# Mutating an antibody Fv against a molybdopterin oxidoreductase subunit

The target was the 4Fe-4S cluster-binding subunit of a molybdopterin oxidoreductase from Bacillota.

Target sequence: MNKIIKKCKVCPIGCELIIFENKSTPSGYTVEGNSCGKGIEFGIKEITEPSRILTGRVLLRNGTIKHLPVKTTGVIPKDKVDEVMKIFNTVEVTGPIKRGDIVIKNILGLGVDVIAARKA

Starting Fv, numbered sequentially along each chain: VH: QVQLVQSGAEVKKPGSSVKVSCKASGYTFDLYLIHWVRQAPGQGLEWIGVILPLIDHKAYNQKFKGRATITADKSTSTAYMELSSLRSEDTAVYYCARQDLVVSYHYDGLDVWGQGTLVTVSS VL: QIQLTQSPSSLSASVGDRVTITCSASSSNNDLYWYQQKPGKAPKAWIYKTSSLHSGVPSRFSGSGSGTDYTLTISSLQPEDFATYYCQQDYGTSLTFGGGTKVEIK

The predicted pose of the binder on its target:
């Protein structure tokens, strides 16, 4: 039986969660080591939804500072999300930009581009 | 004017360390990647690693992992590359070069290079 | 890790010659870069995004290619073009250089 260990982030206690397969449960997993019920939900999401496509906004300089909606072309590992969001909040682009234009190529070496979600 | 100005040439003994500086001017330092590239005499270009100063994100060529340390001081707009446990084969010119993090319609790749720093490792 | 093989490693040519340098990647990538380097000097950005000339690069230079095979062509070699040319690919923060092609006077 394979066990996966995750640190719970839903409260300041920071419980060490032990997660293993259990076909008897609706999720197919059992979570142990949680201090609250939210730790169970967190543990299951860490196994089943570890990454996602990110959306955000970057600064757009076109005579006046504005924002350009952006998204990633693929999934970003959960442990890189904060770094990617800090880049989004800081970088500045200038127009003209078409929907789908690459704004940042291969962000953080992850094999994922950041593209414009609308024209500007 | 965008410039990268590197520290002067160094002569080192085997087993010692060297730290090369790269001072940037004329642009927003935090928002550009700084790469380090070396060139041994008569040889090609070899990538060492990179830093994005904004978030202190670093990546290294596996060949140099454990020996190379790349840092940046945002307050002085200066990047550093330190190479430890020097050997004679580390004799090379060391370059810093910047890369725009944001794709540019006018410029892409390593658009500005430092002048190079010769490091000689000999007994 | 992408590997780049440049060919030839060196060539001799006369002023006015058409020169072609190749760069082969170990895996497909749509972006390839070229740098010119003269002895004792830092490399200079030369061609980006496979075919776009960097500012100040003469129009006798061209780049082409797709997939794994790329070329740099000088339509009529000039005295100032004698240099070493390096291809490069990046994928985010990681870089790989080709071995270089030295263009020498015949």

All structures and binding effects here were computed rather than measured, so read them as predictions.

## 1. Heavy-chain I55L and H57Y, light-chain G92Y and T93N

Introducing these four mutations into the starting design lowered its predicted affinity. Originally, heavy-chain I55 rested against target helix residues E83, K86 and I87, and heavy-chain H57 against target L108. Light-chain G92 and T93 only grazed the target loop around G109. The variant could not be placed reliably, so no single mutation could be blamed, and the start remained the working design.

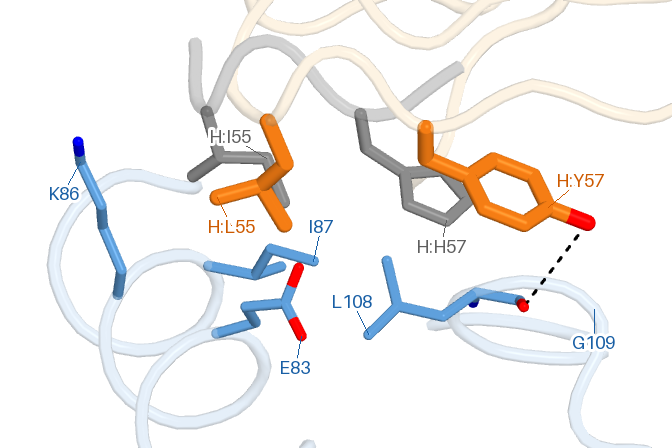
Heavy-chain I55L and H57Y near target E83, K86, I87 and L108, with old side chains gray, new ones orange and target residues blue. The close-ups each come from a single predicted structure, whose polar contacts are dashed; a bond that most other predictions lack is treated as absent in the text.

## 2. Light-chain G92K

Against the working design, light-chain G92K was computed to bind far worse. The glycine had brushed target N106 and G109. Replacing a glycine adds bulk and restricts the backbone, but without a dependable model of the complex, the cause stayed unclear. The variant was dropped.

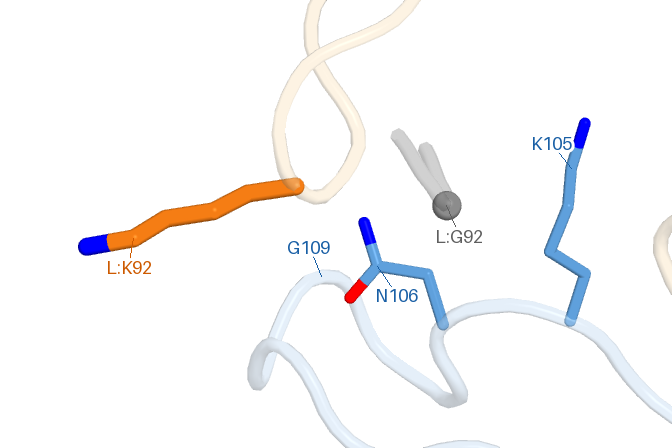
Light-chain G92K laid onto the earlier design's pose, beside target K105, N106 and G109.

## 3. Heavy-chain S104L

With heavy-chain S104L, the predicted verdict was a large improvement. This CDR-H3 serine had made no lasting contact, whereas leucine lay against target I97, D101 and V103, probably burying a largely hydrophobic patch that serine could not cover.

Elsewhere, heavy-chain L54 gained contact with target K86. Heavy-chain L101 and V103 lost their packing against target I104, and heavy-chain Y105 lost its hydrogen bond to target D101. The gains apparently outweighed these losses, and this became the working design.

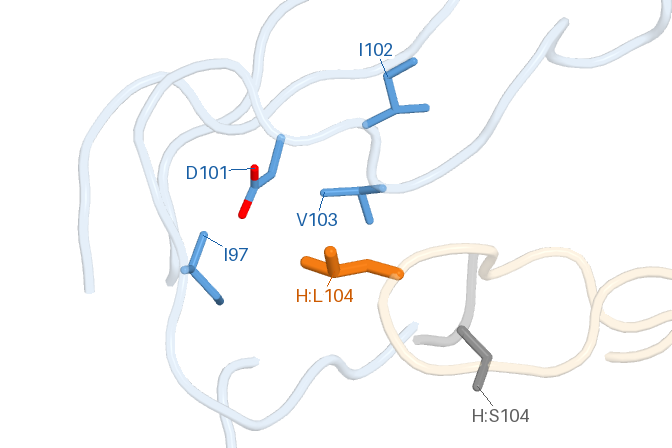
Heavy-chain S104L with target I97, D101, I102 and V103.

## 4. Heavy-chain L101G

Introducing heavy-chain L101G sharply lowered the predicted affinity. The leucine had only skimmed target I87, V91, V103 and I104, yet no convincing binding mode emerged without it. It may have shielded that nonpolar surface or held CDR-H3 in shape, neither of which a flexible glycine would do well. Leucine stayed.

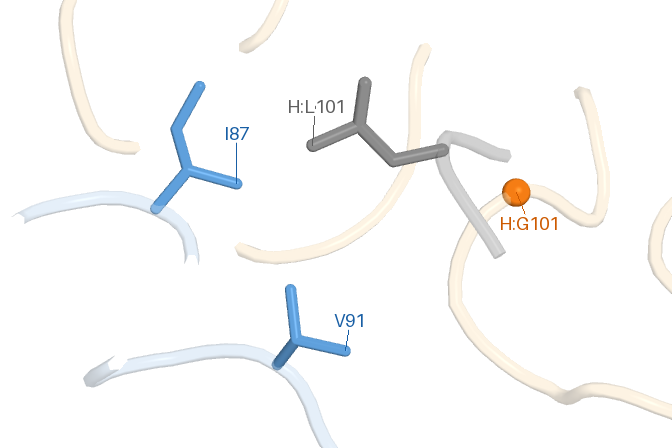
Heavy-chain L101G near target I87 and V91.

## 5. Heavy-chain L31I, V102I and Y105R, light-chain Y91F

Compared with the working design, these four mutations gave far worse modeled binding. Heavy-chain L31 had leaned on target T90, and heavy-chain V102 on target V91. Heavy-chain Y105 had covered target G95 and P96, hydrogen bonding to the latter's backbone, while light-chain Y91 had no stable contact.

Trading an aromatic ring for a flexible, charged arginine was the biggest chemical change, but it was not tested alone and the variant's placement was uncertain. All four were discarded.

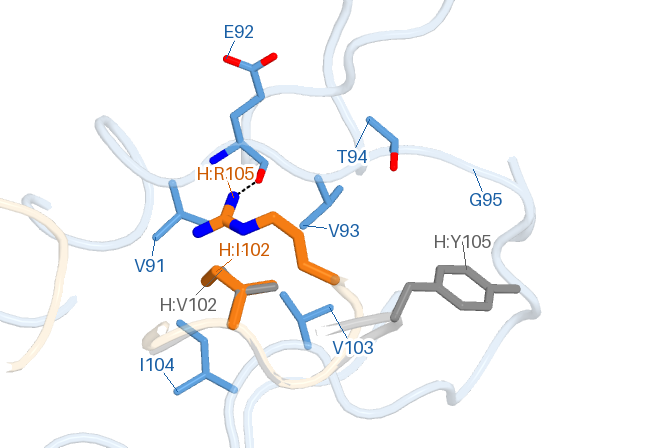
Heavy-chain V102I and Y105R near target V91, V93, T94 and G95.

## 6. Light-chain T93S

For light-chain T93S, the computed verdict was impaired binding. Threonine had nestled against target L108, while serine only brushed target N106 and G109, suggesting that threonine's methyl group helped seat CDR-L3. Heavy-chain L101 regained packing with target I104 and light-chain D31 formed a salt bridge to target K105, but these did not compensate. Threonine was kept.

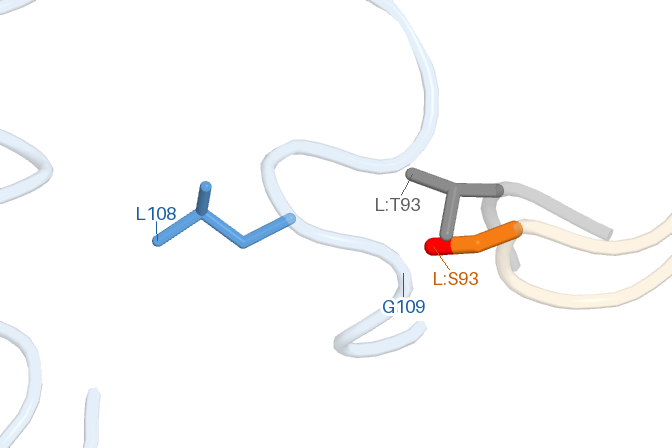
Light-chain T93S beside target L108 and G109.

## 7. Heavy-chain I55V

Introducing heavy-chain I55V raised the predicted affinity. Isoleucine had contacted target E83, K86 and I87, and valine kept only E83 and K86. Since valine has the same branching with one carbon fewer, it plausibly let CDR-H2 sit more comfortably against the helix. The mutation joined the working design.

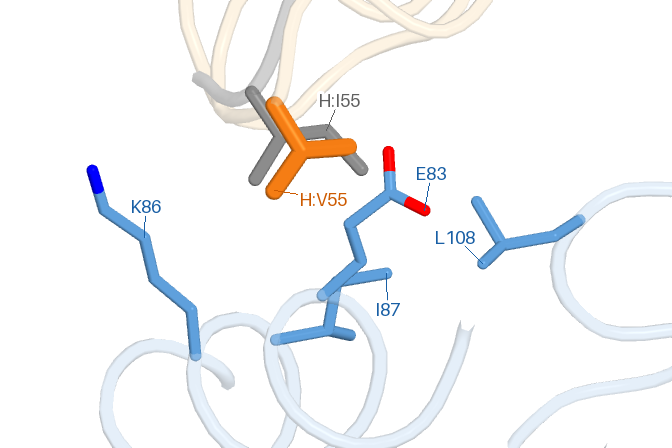
Heavy-chain I55V with target E83, K86, I87 and L108.

## 8. Heavy-chain V103M

Relative to the working design, heavy-chain V103M was predicted to bind far worse. Its backbone still hydrogen bonded to the backbone of the target's own V103, but its packing shifted from target I102 to K105. A compact, beta-branched valine favors an extended backbone and may have suited this pairing better than a long, flexible methionine. Valine stayed.

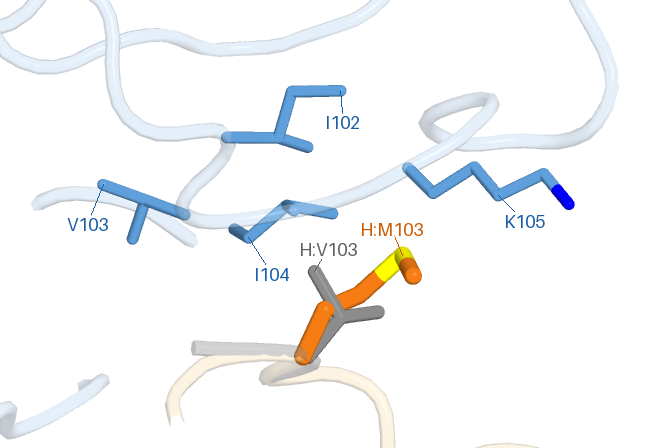
Heavy-chain V103M alongside target I102, V103, I104 and K105.

## 9. Heavy-chain L104S

With the reversion heavy-chain L104S, the modeled verdict was weaker binding. Serine kept none of leucine's contacts with target I97, D101 and V103. Heavy-chain V102 picked up target V93, but heavy-chain L54 lost target K86, heavy-chain Y105 lost its hydrogen bond to target P96, and light-chain T93 lost target G109. Leucine seemed to steady the wider interface and was retained.

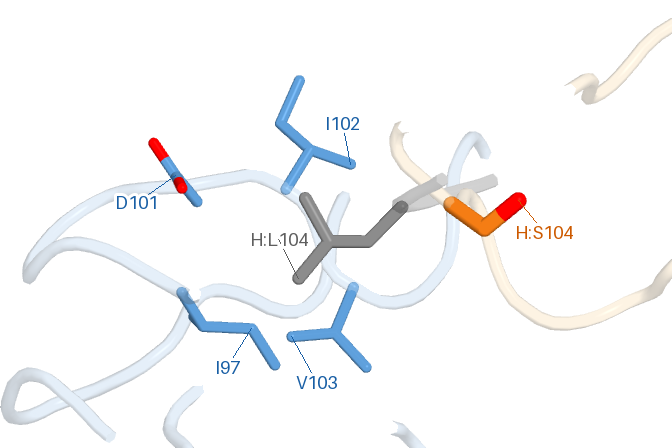
Heavy-chain L104S with target I97, D101, I102 and V103.

## 10. Heavy-chain L33Y and Y107P, light-chain L32V and G92K

Introducing these four mutations raised the computed affinity. Heavy-chain L33 had made no regular contact, while tyrosine, with its longer reach and hydroxyl, hydrogen bonded to the backbone of target L108. Light-chain K92 kept the backbone hydrogen bond to target N106 that glycine had by then acquired. The other two positions had no steady contact before or after.

Heavy-chain V103 also gained packing with target I104 and K105, and light-chain D31 a salt bridge to target K105. All four mutations were carried forward, though none could be credited individually. Light-chain G92K had fared badly in variant 2, so either its effect depended on context or its companions offset it.

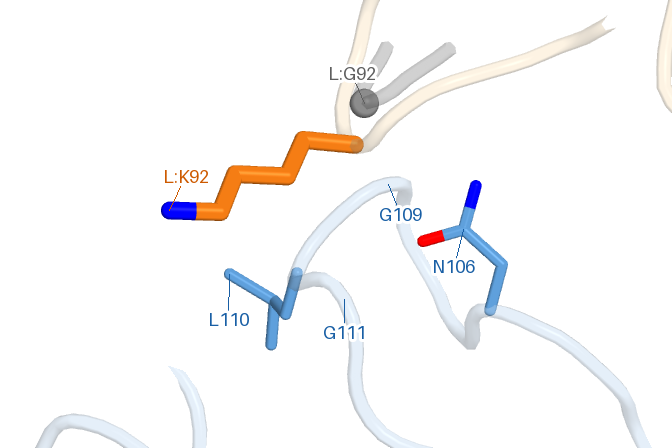
Light-chain G92K near target N106, G109, L110 and G111.

## 11. Heavy-chain Y33E, V55I and L104S, light-chain H54Y

Against the new working design, this combination was predicted to bind far worse. The heavy-chain mutations replaced the tyrosine bonded to target L108, enlarged the valine beside target E83 and K86, and removed the leucine covering target I97, D101 and V103. Light-chain H54 had not engaged the target steadily.

No trustworthy complex emerged. Variant 9 made heavy-chain L104S a likely contributor, but its share was unknown. The set was rejected.

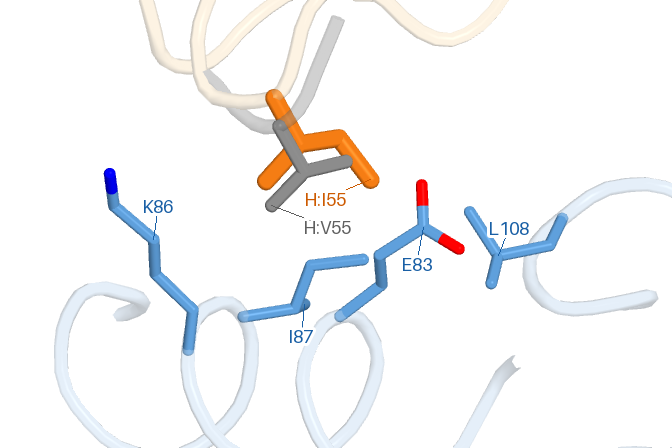
Heavy-chain V55I near target E83, K86, I87 and L108.

## 12. Heavy-chain V55I

With heavy-chain V55I alone, the predicted verdict was impairment. Isoleucine kept valine's contacts with target E83 and K86 and also reached target L108. That extra contact may have reflected crowding, consistent with variant 7. Valine was kept.

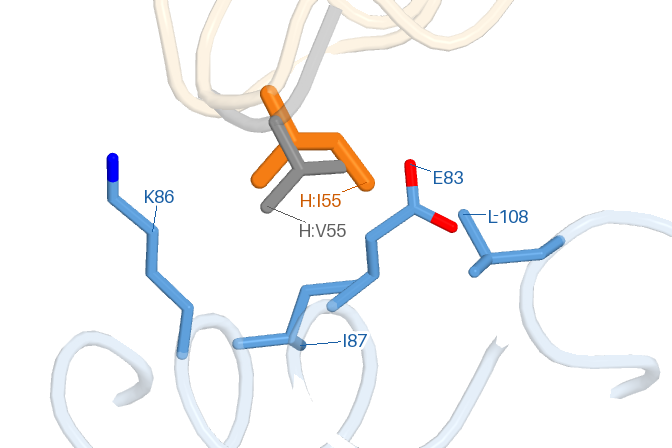
Heavy-chain V55I beside target E83, K86, I87 and L108.

## 13. Light-chain S94D

Introducing light-chain S94D left the expected affinity about the same. Neither residue made a persistent contact with the target, so the added negative charge probably had little to act on. The working design kept serine.

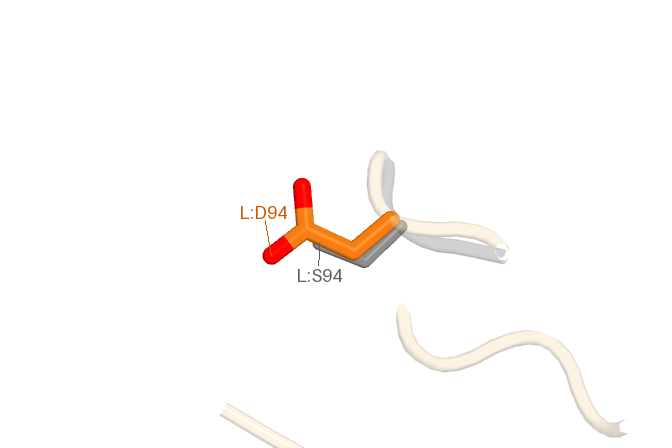
Light-chain S94D, with no target residue close enough to draw.

## 14. Heavy-chain V55F

Next to the working design, heavy-chain V55F gave far worse computed binding. The ring reached target I87 and L108 as well as E83 and K86, but heavy-chain L52 lost target I87 and heavy-chain L54 lost target T90. Phenylalanine apparently made room for itself by lifting its neighbors off the helix. It was not adopted.

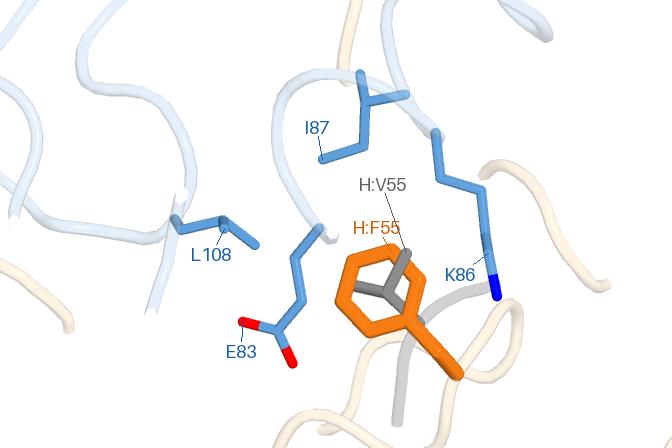
Heavy-chain V55F with target E83, K86, I87 and L108.

## 15. Light-chain K92Y

For light-chain K92Y, the modeled verdict was essentially no change. Tyrosine preserved the backbone hydrogen bond to target N106 and added packing against target L110 and G111, with no clear benefit. In this background, the backbone interaction may have mattered more than the side chain. Lysine stayed.

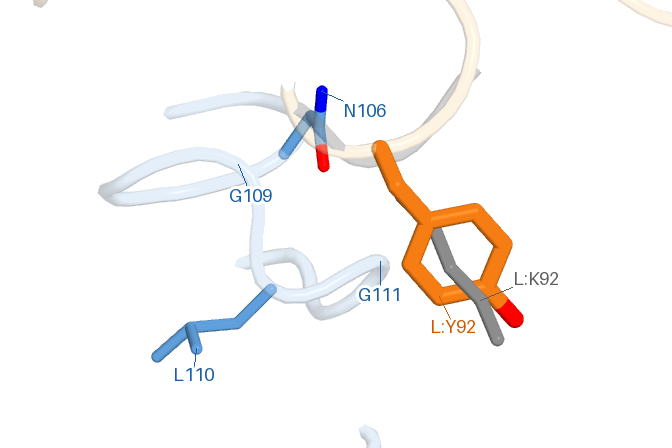
Light-chain K92Y beside target N106, G109, L110 and G111.

## 16. Heavy-chain L104A

Introducing heavy-chain L104A lowered the predicted affinity. Where leucine had covered target I97, D101 and V103, alanine merely grazed target I97, I102 and V103. Heavy-chain V102 and Y105 gained packing with target V93 and I97, respectively, and light-chain D90 formed a salt bridge to target K105, without making up the difference. The site seemed to need reach as well as hydrophobicity, and leucine remained.

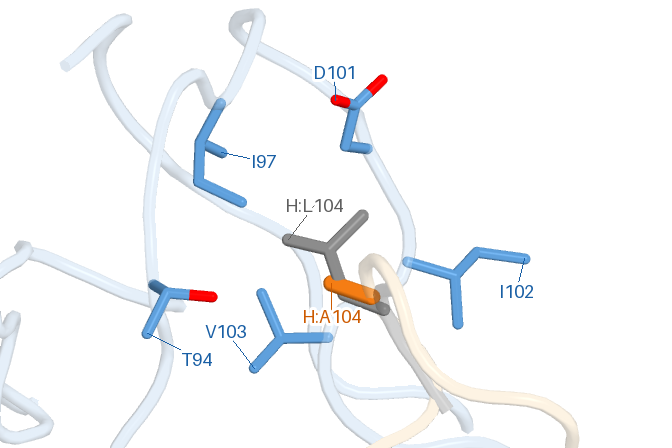
Heavy-chain L104A with target T94, I97, D101, I102 and V103.

## The final design and what the target favored

The best design was variant 10, predicted to bind far better than the start and with a confidently modeled interface. It carried heavy-chain L33Y, I55V, S104L and Y107P, plus light-chain L32V and G92K.

Final sequence: VH: QVQLVQSGAEVKKPGSSVKVSCKASGYTFDLYYIHWVRQAPGQGLEWIGVILPLVDHKAYNQKFKGRATITADKSTSTAYMELSSLRSEDTAVYYCARQDLVVLYHPDGLDVWGQGTLVTVSS VL: QIQLTQSPSSLSASVGDRVTITCSASSSNNDVYWYQQKPGKAPKAWIYKTSSLHSGVPSRFSGSGSGTDYTLTISSLQPEDFATYYCQQDYKTSLTFGGGTKVEIK

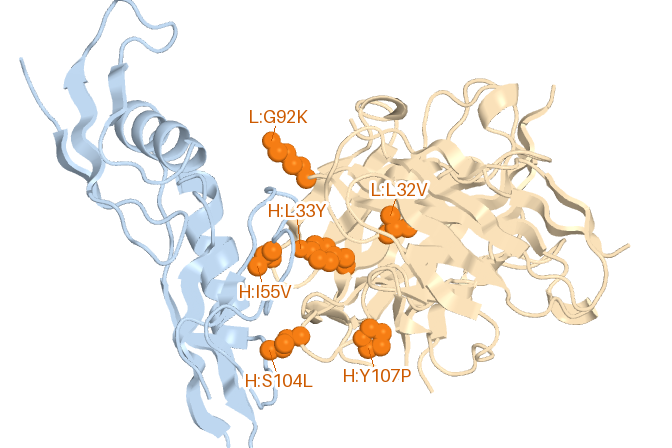
The whole final complex, with the target pale blue, the binder pale orange and side chains that differ from the start as orange spheres.

The predictions favored a hydrophobic CDR-H3 laid along the target's loops. On the heavy chain, that meant leucine at 104 to cover target I97 and V103, compact valine at 103 for backbone pairing, and leucine at 101 despite its light contacts. Against the target helix, they preferred a small valine at heavy-chain 55, beside L52 and L54. At light-chain 93, near target G109, they preferred threonine to serine.

Other final contacts were never tested individually. These included heavy-chain Y33 and H57 hydrogen bonding to the backbone of target L108, heavy-chain Y105 lying over target T94 to P96, and acidic light-chain D31 and D90 meeting target K105 and N106.

The predictions argued against shrinking heavy-chain L101 or L104 and against enlarging heavy-chain V55 or V103, even when the bigger side chain reached new target residues.